The surface covered by the binder, an antibody Fv, was a patch of β-strands and neighboring loops on an MmpS family membrane protein from Micromonosporaceae, shown here as what may be a single domain. All structures and binding effects below were predicted by computation, and none was measured.

Target: MKRVMATVLIGATVLLSGACGSGDGGKHGEITYEVSGESGATADVTRVLPPEEGGNSSVTFAAQKLPLSQNARISKGTFEVRATASKGAATCRIVVDGKEADKRTGAPGKEVTCKATVAES

Starting binder: VH: QVQLVQSGGEVKKPGASVKVSCKASGYTFTKFAISWVRQAPGQGLEWMGWIRPRNGKTNYEQKFQGRVTMTTDTSTGTAYMELRSLTSDDTAVYYCARSLVYIDGSDYPTPLSVWGQGTTVTVSS VL: DIQLTQSPDSLAVSLGERATINCKSSQSLLSYYFGWYLIAWYQQKPGQPPKLLIYWANQRASGVPDRFSGSGSGTDFTLTISSLQAEDVAVYYCQQGYNKTLTFGGGTKVDIK

Predicted complex (target, then binder):
Amino acid sequence: MKRVMATVLIGATVLLSGACGSGDGGKHGEITYEVSGESGATADVTRVLPPEEGGNSSVTFAAQKLPLSQNARISKGTFEVRATASKGAATCRIVVDGKEADKRTGAPGKEVTCKATVAES
Amino acid sequence: QVQLVQSGGEVKKPGASVKVSCKASGYTFTKFAISWVRQAPGQGLEWMGWIRPRNGKTNYEQKFQGRVTMTTDTSTGTAYMELRSLTSDDTAVYYCARSLVYIDGSDYPTPLSVWGQGTTVTVSS
Amino acid sequence: DIQLTQSPDSLAVSLGERATINCKSSQSLLSYYFGWYLIAWYQQKPGQPPKLLIYWANQRASGVPDRFSGSGSGTDFTLTISSLQAEDVAVYYCQQGYNKTLTFGGGTKVDIK
């Protein structure tokens, strides 16, 4: 039972994983990256991407309106999101297959990092 | 604040080349890829390719391979697109546009969040 | 090559009513690298450059009103304007970025009925 963290529903987001439709028999996780903060805050949000030639890759979304929720289907392994709020503190959260894997609140103005490592099943 | 300002419109004869400039401001130029997109009169959008200013790496749409050259001048924060061997089919508004996100270590284009005002290129005999 | 087909080519909707635009891809746009569907939506008003509305199927770009939403999965995607405003009269384009290239749909013109 991995749905203890009722996903914060942002708008009309349709989660294909609403049922327990994990990817390829445990090869891919159903991931949700969440970032929240105080009313009116934005955040720079960085997600770590699967390795490519020459090392690790990341994607950074500048000045995103909070709260932010991004769904993902990614090979199990290490999941990471970092956030820096425009004002106040940012809280990040990673949900893997319906279960909270990490949640942290940073100091105001400081980058917060959430990480999870999940083995293939 | 984040802004892309393009060079003025041009009239060219068939067979000539055109080089359009795109001056970036309000952000760290080397962090974001620049794509070039064109739009013929009354038509939809056509992606031509992108350039990563940090290292000059390019990826051109196959249709333009061999005819297009994209460059940057990081000291001025300016991107350039040169299209050679022009025909009347190249009459269009040419846009530069900046990637939505910074991606380190990947060649993937991303959606285009900031657009220049467009440069009209007219090719007529 | 990935083909995007938008429908309808044009539609007219009364002020305050819902507008729905569809984009169908010739193949799935689910990226296991970025982890989601690599489709975006743009608005273009006459004489203006395109403006990004939605990225990765359902994420609103900065400054985009809440009445714009994206949905869909696999090959079938929808842009919804929940309550059409006069300033929403424009052509709307979908765009994929799955295959390390960008391909735009043919556009959908939205007018006031």
């Amino acid at each position: 039972m991995k749905r203890v963290m009722a996903t914060v529903l942002i708008g009309a987001t349709v989660l294909l994983s609403g049922a327990c439709g994990s990817g390829d028999g445990g090869k891919h996780g159903e991931i949700t990256y969440e970032v929240s903060g105080e009313s009116g805050a934005t955040a720079d949000v960085t997600r770590v991407l699967p390795p490519e030639e020459g090392g690790n890759s990341s994607v950074t979304f500048a000045a995103q309106k909070l709260p932010l929720s991004q769904n993902a289907r990614i090979s199990k392994g290490t999941f990471e999101v970092r956030a820096t709020a425009s004002k106040g503190a940012a809280t990040c959260r990673i949900v893997v297959d319906g279960k909270e894997a990490d949640k942290r609140t940073g100091a105001p103005g400081k980058e917060v990092t959430c990480k999870a490592t999940v083995a293939e099943s | 604040q984040v802004q892309l300002v393009q060079s003025g419109g041009e009239v060219k004869k068939p067979g000539a080349s055109v080089k359009v400039s795109c001056k970036a401001s309000g952000y760290t130029f080397t962090k974001f890829a620049i794509s070039w997109v064109r739009q013929a009169p009354g038509q939809g959008l056509e992606w031509m390719g992108w350039i990563r200013p940090r290292n000059g790496k390019t990826n051109y749409e196959q249709k333009f391979q061999g005819r297009v050259t994209m460059t940057t001048d990081t000291s001025t924060g300016t991107a350039y697109m040169e299209l050679r061997s022009l025909t009347s089919d190249d009459t269009a508004v040419y846009y530069c546009a900046r990637s939505l996100v910074y991606i380190d270590g990947s060649d993937y284009p991303t959606p285009l969040s900031v657009w220049g005002q467009g440069t009209t290129v007219t090719v007529s005999s | 090559d990935i083909q995007l087909t938008q429908s309808p080519d044009s539609l007219a909707v009364s002020l305050g009513e819902r507008a729905t635009i569809n984009c169908k891809s010739s193949q799935s746009l689910l990226s296991y690298y970025f982890g989601w569907y690599l489709i975006a939506w743009y608005q273009q008003k006459p004489g203006q450059p395109p403006k990004l509305l939605i990225y990765w199927a359902n994420q609103r770009a900065s400054g985009v009103p809440d009445r714009f939403s994206g949905s869909g999965s696999g090959t079938d995607f929808t842009l919804t304007i929940s309550s059409l405003q006069a300033e929403d009269v424009a052509v709307y384009y979908c765009q994929q970025g799955y295959n390390k290239t960008l391909t735009f749909g043919g556009g959908t013109k939205v007018d006031i009925k």

Numbering runs sequentially along each chain. Binder residues are marked VH or VL, and unmarked residues belong to the target.

At the start, CDR-H3 lay along the target from Ser57 to Phe61, making backbone hydrogen bonds. CDR-L1 reached Arg47, the loop around Pro50, and Arg73, while CDR-L2 met Phe61. Each design was compared with its parent, the best binder up to that point.

## Design 1: VL 32 and 35

VL Y32D + G35D changed a tyrosine that rested against His28 and Arg73 and a glycine that shared a backbone hydrogen bond with Arg73. In the model, the pair appeared to impair binding severely, and the parent was kept.

No reliable pose emerged. Aspartates might seem natural partners for an arginine, but these removed an aromatic surface and put a side chain where glycine had none. Either swap could have been responsible.

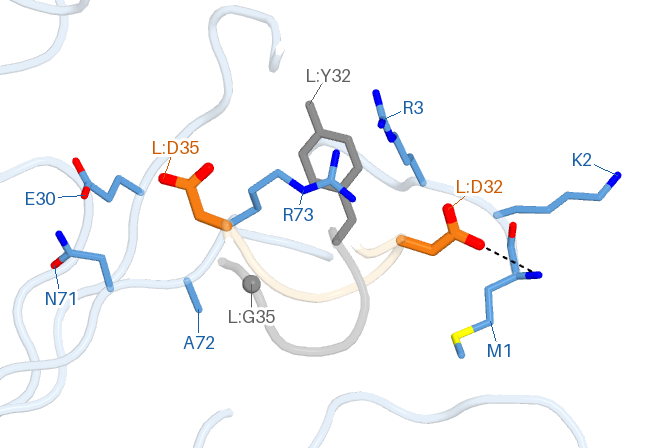
VL Y32D + G35D with target residues including Glu30, Asn71, Ala72 and Arg73; old side chains are gray, new ones orange and the target's residues blue. Here and below, any dashes link polar atoms that lie close in one sampled model; the discussion ignores those that don't recur across predictions.

## Design 2: VL 61

VL A61E replaced a framework alanine that had no steady contact with the target. With this swap, the binder was predicted to grip worse, and the parent stayed.

The glutamate found no partner either, but the pose moved. VL Tyr32 left Arg73 and hydrogen-bonded to His28, while VL Trp36 gained contacts with Arg47 and the Asn71 backbone. These changes did not clearly explain the loss.

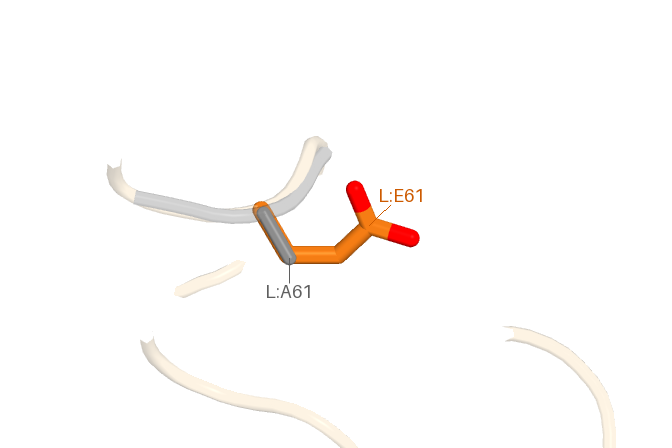
VL A61E, with the old binder laid onto the new pose and no target residue near enough to draw.

## Design 3: VH 104 and VL 59

VH D104S + VL Q59Y altered a CDR-H3 aspartate, paired backbone to backbone with Ser58, and a framework glutamine that hydrogen-bonded to the Ser69 backbone. The computed call was better, and this design became the parent.

In a shifted pose, VH Ser104 kept the bond to Ser58, which needed no particular side chain. VL Tyr59 lay against Gln70 and hydrogen-bonded to the Asn71 backbone. Broader coverage of that strand may have helped, though the swaps' contributions were not separated.

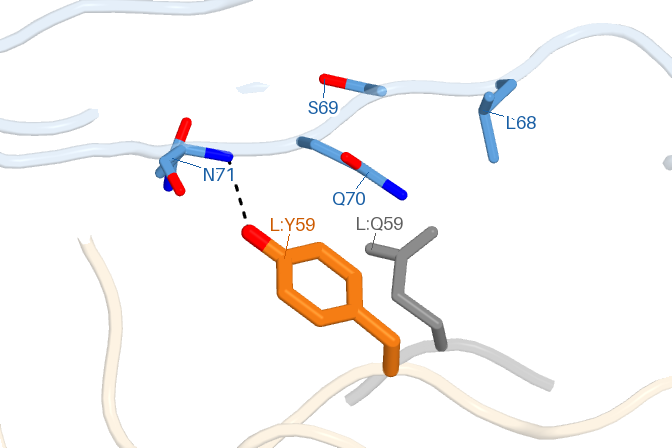
VL Q59Y beside the target's Leu68, Ser69, Gln70 and Asn71.

## Design 4: VL 33

VL Y33R replaced a CDR-L1 tyrosine that touched Leu49, Pro50 and Glu52 and hydrogen-bonded to Ser57. As modeled, it appeared to leave binding about unchanged, and it was not carried forward.

The arginine formed a salt bridge with Glu52 and kept the Ser57 bond, but gave up Leu49 and Pro50. As the pose shifted, VH Gly105 lost Ser57 and VL Tyr32 lost Arg73. The new charge pair probably only offset these losses.

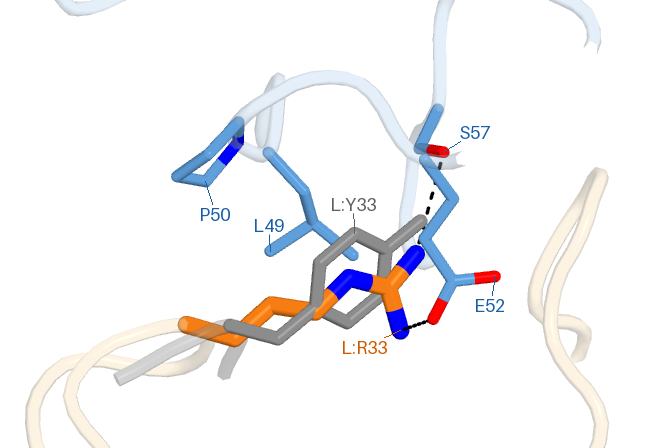
VL Y33R with the target's Leu49, Pro50, Glu52 and Ser57.

## Design 5: VH 108

VH Y108N exchanged a CDR-H3 tyrosine that only grazed Glu52. With asparagine there, the predicted grip was worse, so the parent remained.

The asparagine made no lasting contact, and the binder moved. VH Ser104 gained a hydrogen bond to Ser58, but VL Tyr32 lost Arg73 and VL Tyr33 lost Pro50. The ring may have helped position the binding loops.

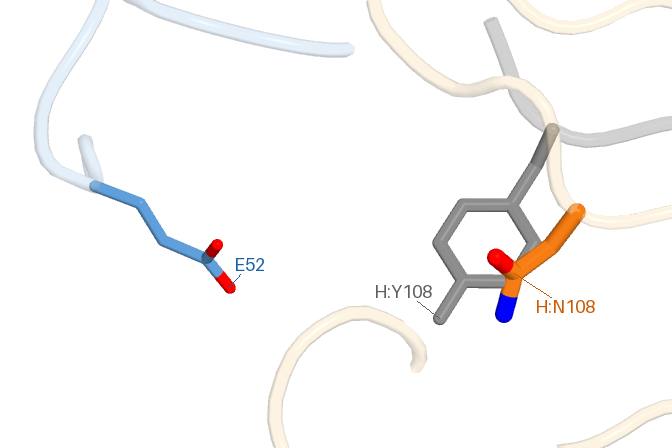
VH Y108N near the target's Glu52.

## Design 6: VH 32

VH F32G removed a CDR-H1 ring that lightly brushed Ala62. The prediction came out worse, and the swap was dropped.

Glycine had no steady contact, and the pose shifted, bringing VL Leu30 against Arg73. So faint a lost contact hardly explained the result. More likely, the phenylalanine supported the binder's own loops, which glycine would leave looser.

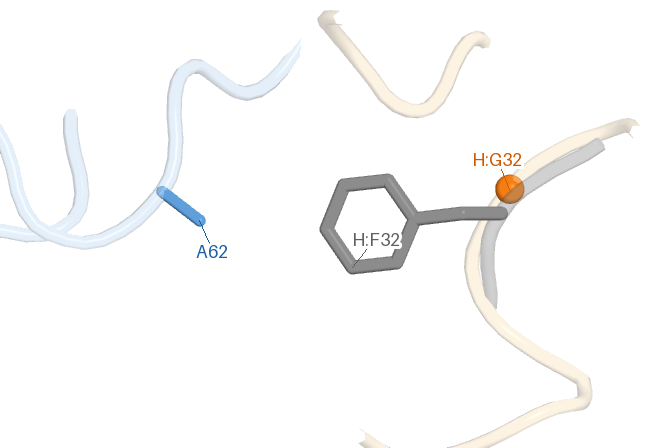
VH F32G near the target's Ala62.

## Design 7: VH 30 and VL 59

VH T30N + VL Y59Q changed a CDR-H1 threonine with no stable target contact and reverted the tyrosine that engaged Gln70 and Asn71. Modeled together, they appeared to weaken binding, and the parent was retained.

VH Asn30 likewise found no partner. VL Gln59 just skimmed Ser69, and VL Trp36 met Gln70 in an altered pose. Losing the tyrosine's contacts was a plausible cause, although the VH swap could have contributed.

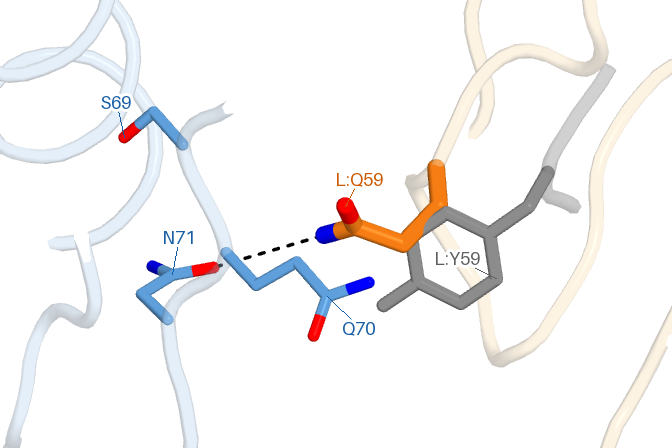
VL Y59Q beside the target's Ser69, Gln70 and Asn71.

## Design 8: VH 102

VH Y102Q replaced a CDR-H3 tyrosine that leaned on Thr60 and shared a backbone hydrogen bond with it. This binder was expected to grip about as well as the parent, which stayed in place.

Glutamine preserved the backbone bond and lost the side-chain packing. The ring therefore seemed dispensable, at least when its replacement was neutral.

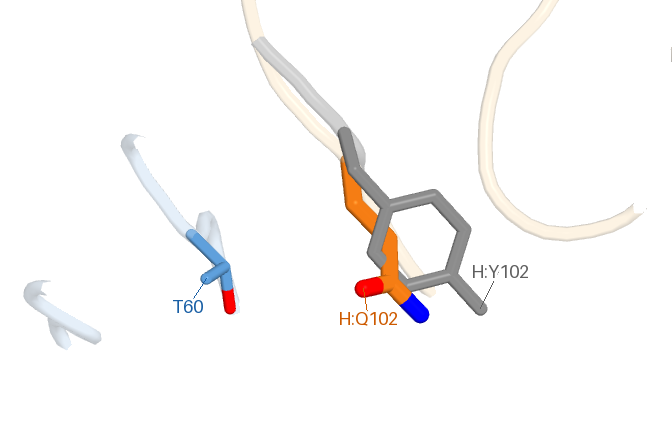
VH Y102Q with the target's Thr60.

## Design 9: VL 59

VL Y59S shortened the side chain that lay against Gln70 and bonded to the Asn71 backbone. The computed verdict was worse, and the parent was kept.

Serine made no steady contact. The binder resettled, with VL Trp36 gaining the target's Tyr33, Phe61 and Asn71 backbone, while VL Tyr32 lost His28 and Arg73. Serine was probably too short to reach the strand.

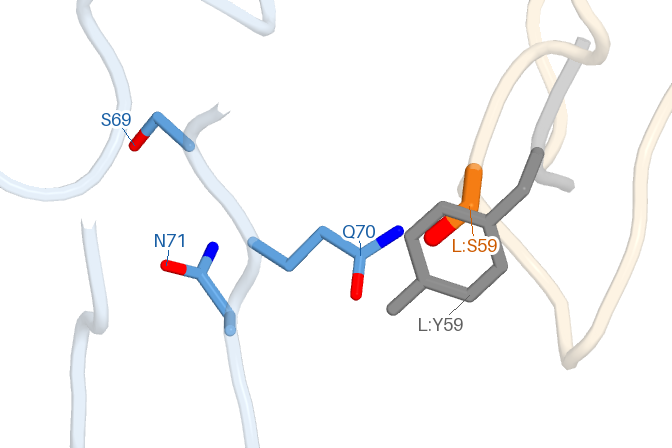
VL Y59S beside the target's Ser69, Gln70 and Asn71.

## Design 10: VH 101

VH V101A trimmed a CDR-H3 valine that contacted Val59, Thr60 and Phe61. In the model it appeared to enhance binding, and this design became the parent.

Alanine touched only Phe61, but the pose adjusted so that VH Leu100 also reached that ring. Arg73 lost VL Tyr32 and gained VL Leu30. Removing the branched side chain may have let the loop seat more comfortably around Phe61.

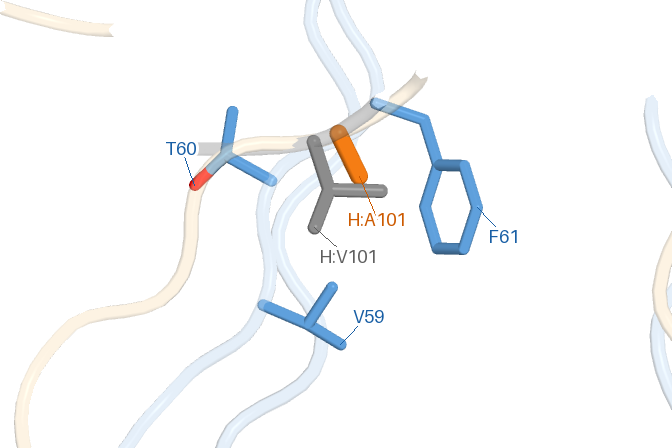
VH V101A with the target's Val59, Thr60 and Phe61.

## Design 11: VH 102

VH Y102K put lysine in place of the tyrosine that met Thr60 through both ring and backbone. With it, the binder was predicted to hold the target less well, and the parent stayed.

Lysine kept only the backbone bond, just as glutamine had, so the contacts did not explain the difference. Its positive charge may have been costly to bring near the strand without an acidic partner.

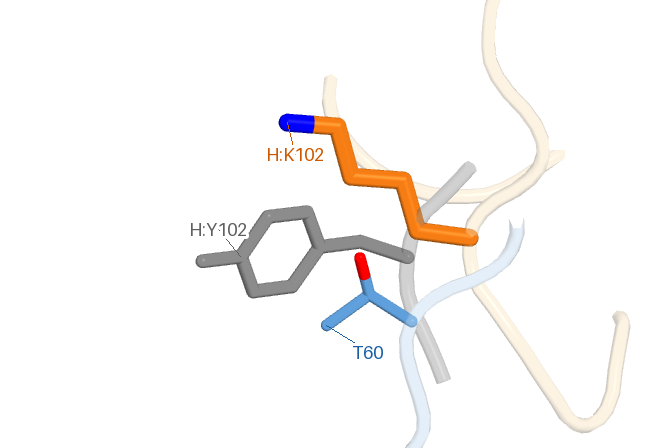
VH Y102K with the target's Thr60.

## Design 12: VL 30

VL L30S replaced the CDR-L1 leucine that rested against Arg73. The predicted result was far worse, and the swap was discarded.

Serine hydrogen-bonded to Arg73, and the pose moved. An arginine offers a hydrocarbon stem as well as a charged tip, and an exposed hydrogen bond was probably a poor substitute for nonpolar packing. The leucine may also have helped shape its loop.

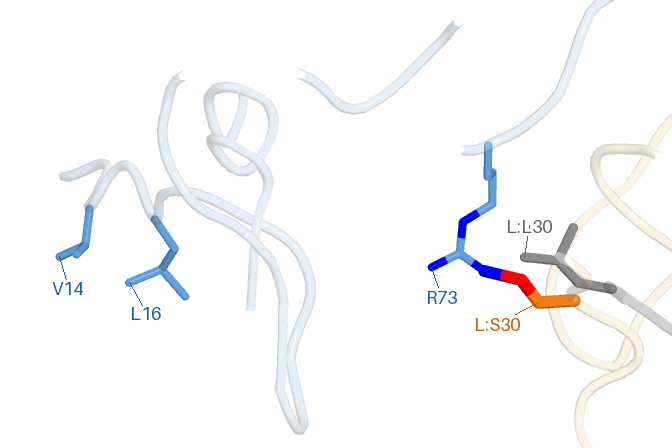
VL L30S with the target's Val14, Leu16 and Arg73.

## Design 13: VL 59

VL Y59K again replaced the tyrosine in contact with Gln70 and Asn71. As modeled, it appeared to make little difference to binding, and the parent remained.

Lysine only brushed Ser69. Elsewhere, VL Tyr55 gained a hydrogen bond to Gln70 and VL Tyr33 settled against Ser57, while VL Leu30 lost Arg73. Those gains may have compensated, since lysine's own contact did not explain why it fared better than serine had.

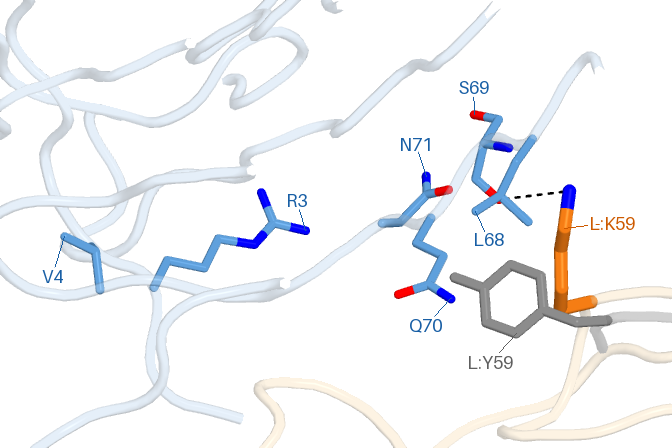
VL Y59K with target residues including Leu68, Ser69, Gln70 and Asn71.

## Design 14: VL 33

VL Y33H substituted a smaller ring for the tyrosine, which now touched Leu49 and Glu52 and hydrogen-bonded to Ser57. The predicted grip was about the same, and the swap was not kept.

Histidine retained Leu49 and hydrogen-bonded to the Pro50 backbone instead, while VL Phe34 gained Val59. As with arginine, the target's loop seemed to accept a different way of combining packing and hydrogen bonding.

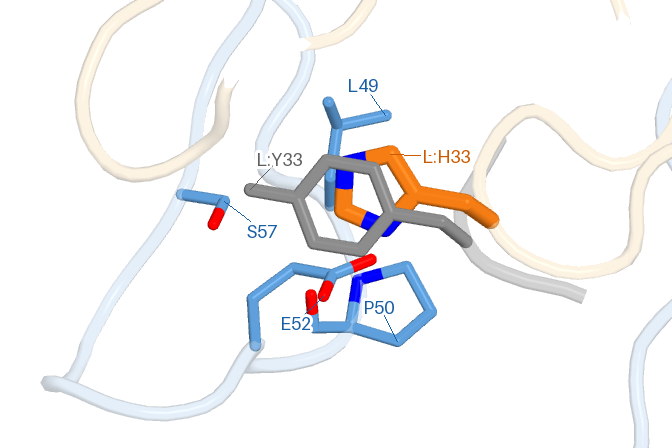
VL Y33H with the target's Leu49, Pro50, Glu52 and Ser57.

## Design 15: VL 59

VL Y59M offered a flexible, nonpolar chain in place of the ring that lay on Gln70 and bonded to Asn71. The computed call was better, and this design became the parent.

Methionine fitted against both Gln70 and Asn71 without that hydrogen bond. VL Tyr55 bonded to Gln70, VL Ser62 bonded to the Lys65 backbone, and VL Tyr33 pressed against Ser57. Across the variants here, length and nonpolar surface seemed more useful than a polar tip.

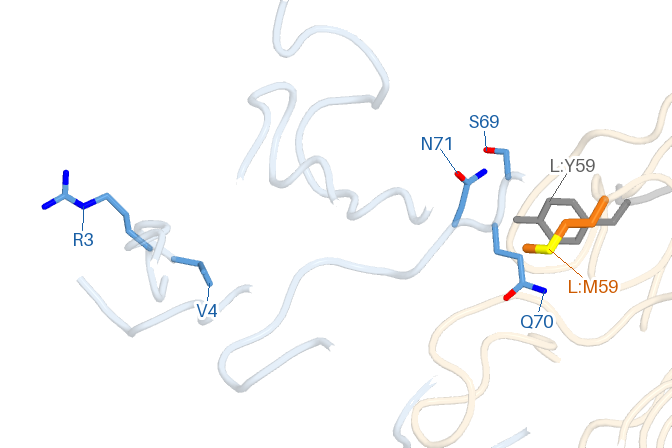
VL Y59M with the target's Arg3, Val4, Ser69, Gln70 and Asn71.

## Design 16: VL 55

VL Y55N replaced a CDR-L2 tyrosine that stood against Phe61 and hydrogen-bonded to Gln70. In the model it appeared to impair binding, and the parent was retained.

Asparagine held neither contact. In the shifted pose, VL Trp36 moved to Phe61 and left Glu30 and Asn71, while VL Tyr32 met His28 and VL Tyr33 lost its packing against Ser57. The short amide probably could not span Phe61 and Gln70 as tyrosine had.

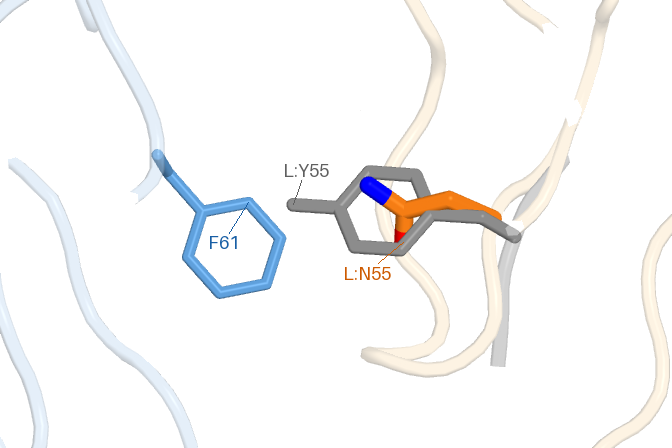
VL Y55N near the target's Phe61, with the old binder laid onto the new pose.

## What the predictions favored

The best binder was design 15, carrying VH V101A + VH D104S + VL Q59M. It was predicted to bind far better than the starting Fv, with a confidently modeled interface.

Final binder: VH: QVQLVQSGGEVKKPGASVKVSCKASGYTFTKFAISWVRQAPGQGLEWMGWIRPRNGKTNYEQKFQGRVTMTTDTSTGTAYMELRSLTSDDTAVYYCARSLAYISGSDYPTPLSVWGQGTTVTVSS VL: DIQLTQSPDSLAVSLGERATINCKSSQSLLSYYFGWYLIAWYQQKPGQPPKLLIYWANMRASGVPDRFSGSGSGTDFTLTISSLQAEDVAVYYCQQGYNKTLTFGGGTKVDIK

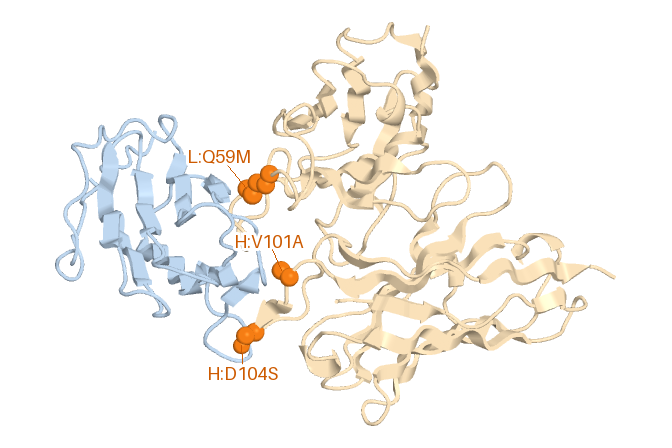
The whole final complex, with the target pale blue, the binder pale orange and side chains that differ from the start as orange spheres.

The predictions favored a CDR-H3 that bonded through its backbone to Ser57, Ser58 and Thr60, with a small alanine at VH 101. Serine served at VH 104, and tyrosine or neutral glutamine at VH 102. Phe61 was best surrounded by nonpolar and aromatic groups: VH Leu100, VH Ala101, VL Trp56 and VL Tyr55, which also reached Gln70.

A long nonpolar side chain at VL 59, best of all methionine, suited Gln70 and Asn71. Arg73 favored leucine at VL 30 and kept its backbone bond to VL Gly35. VL 33 was more forgiving, accepting tyrosine, histidine or arginine.

The changes to avoid, by these predictions, were short polar residues at VL 30, 55 and 59, paired aspartates at VL 32 and 35, lysine at VH 102 and glutamate at VL 61. The rings at VH 32 and VH 108 also seemed worth keeping, despite how little of the target they touched.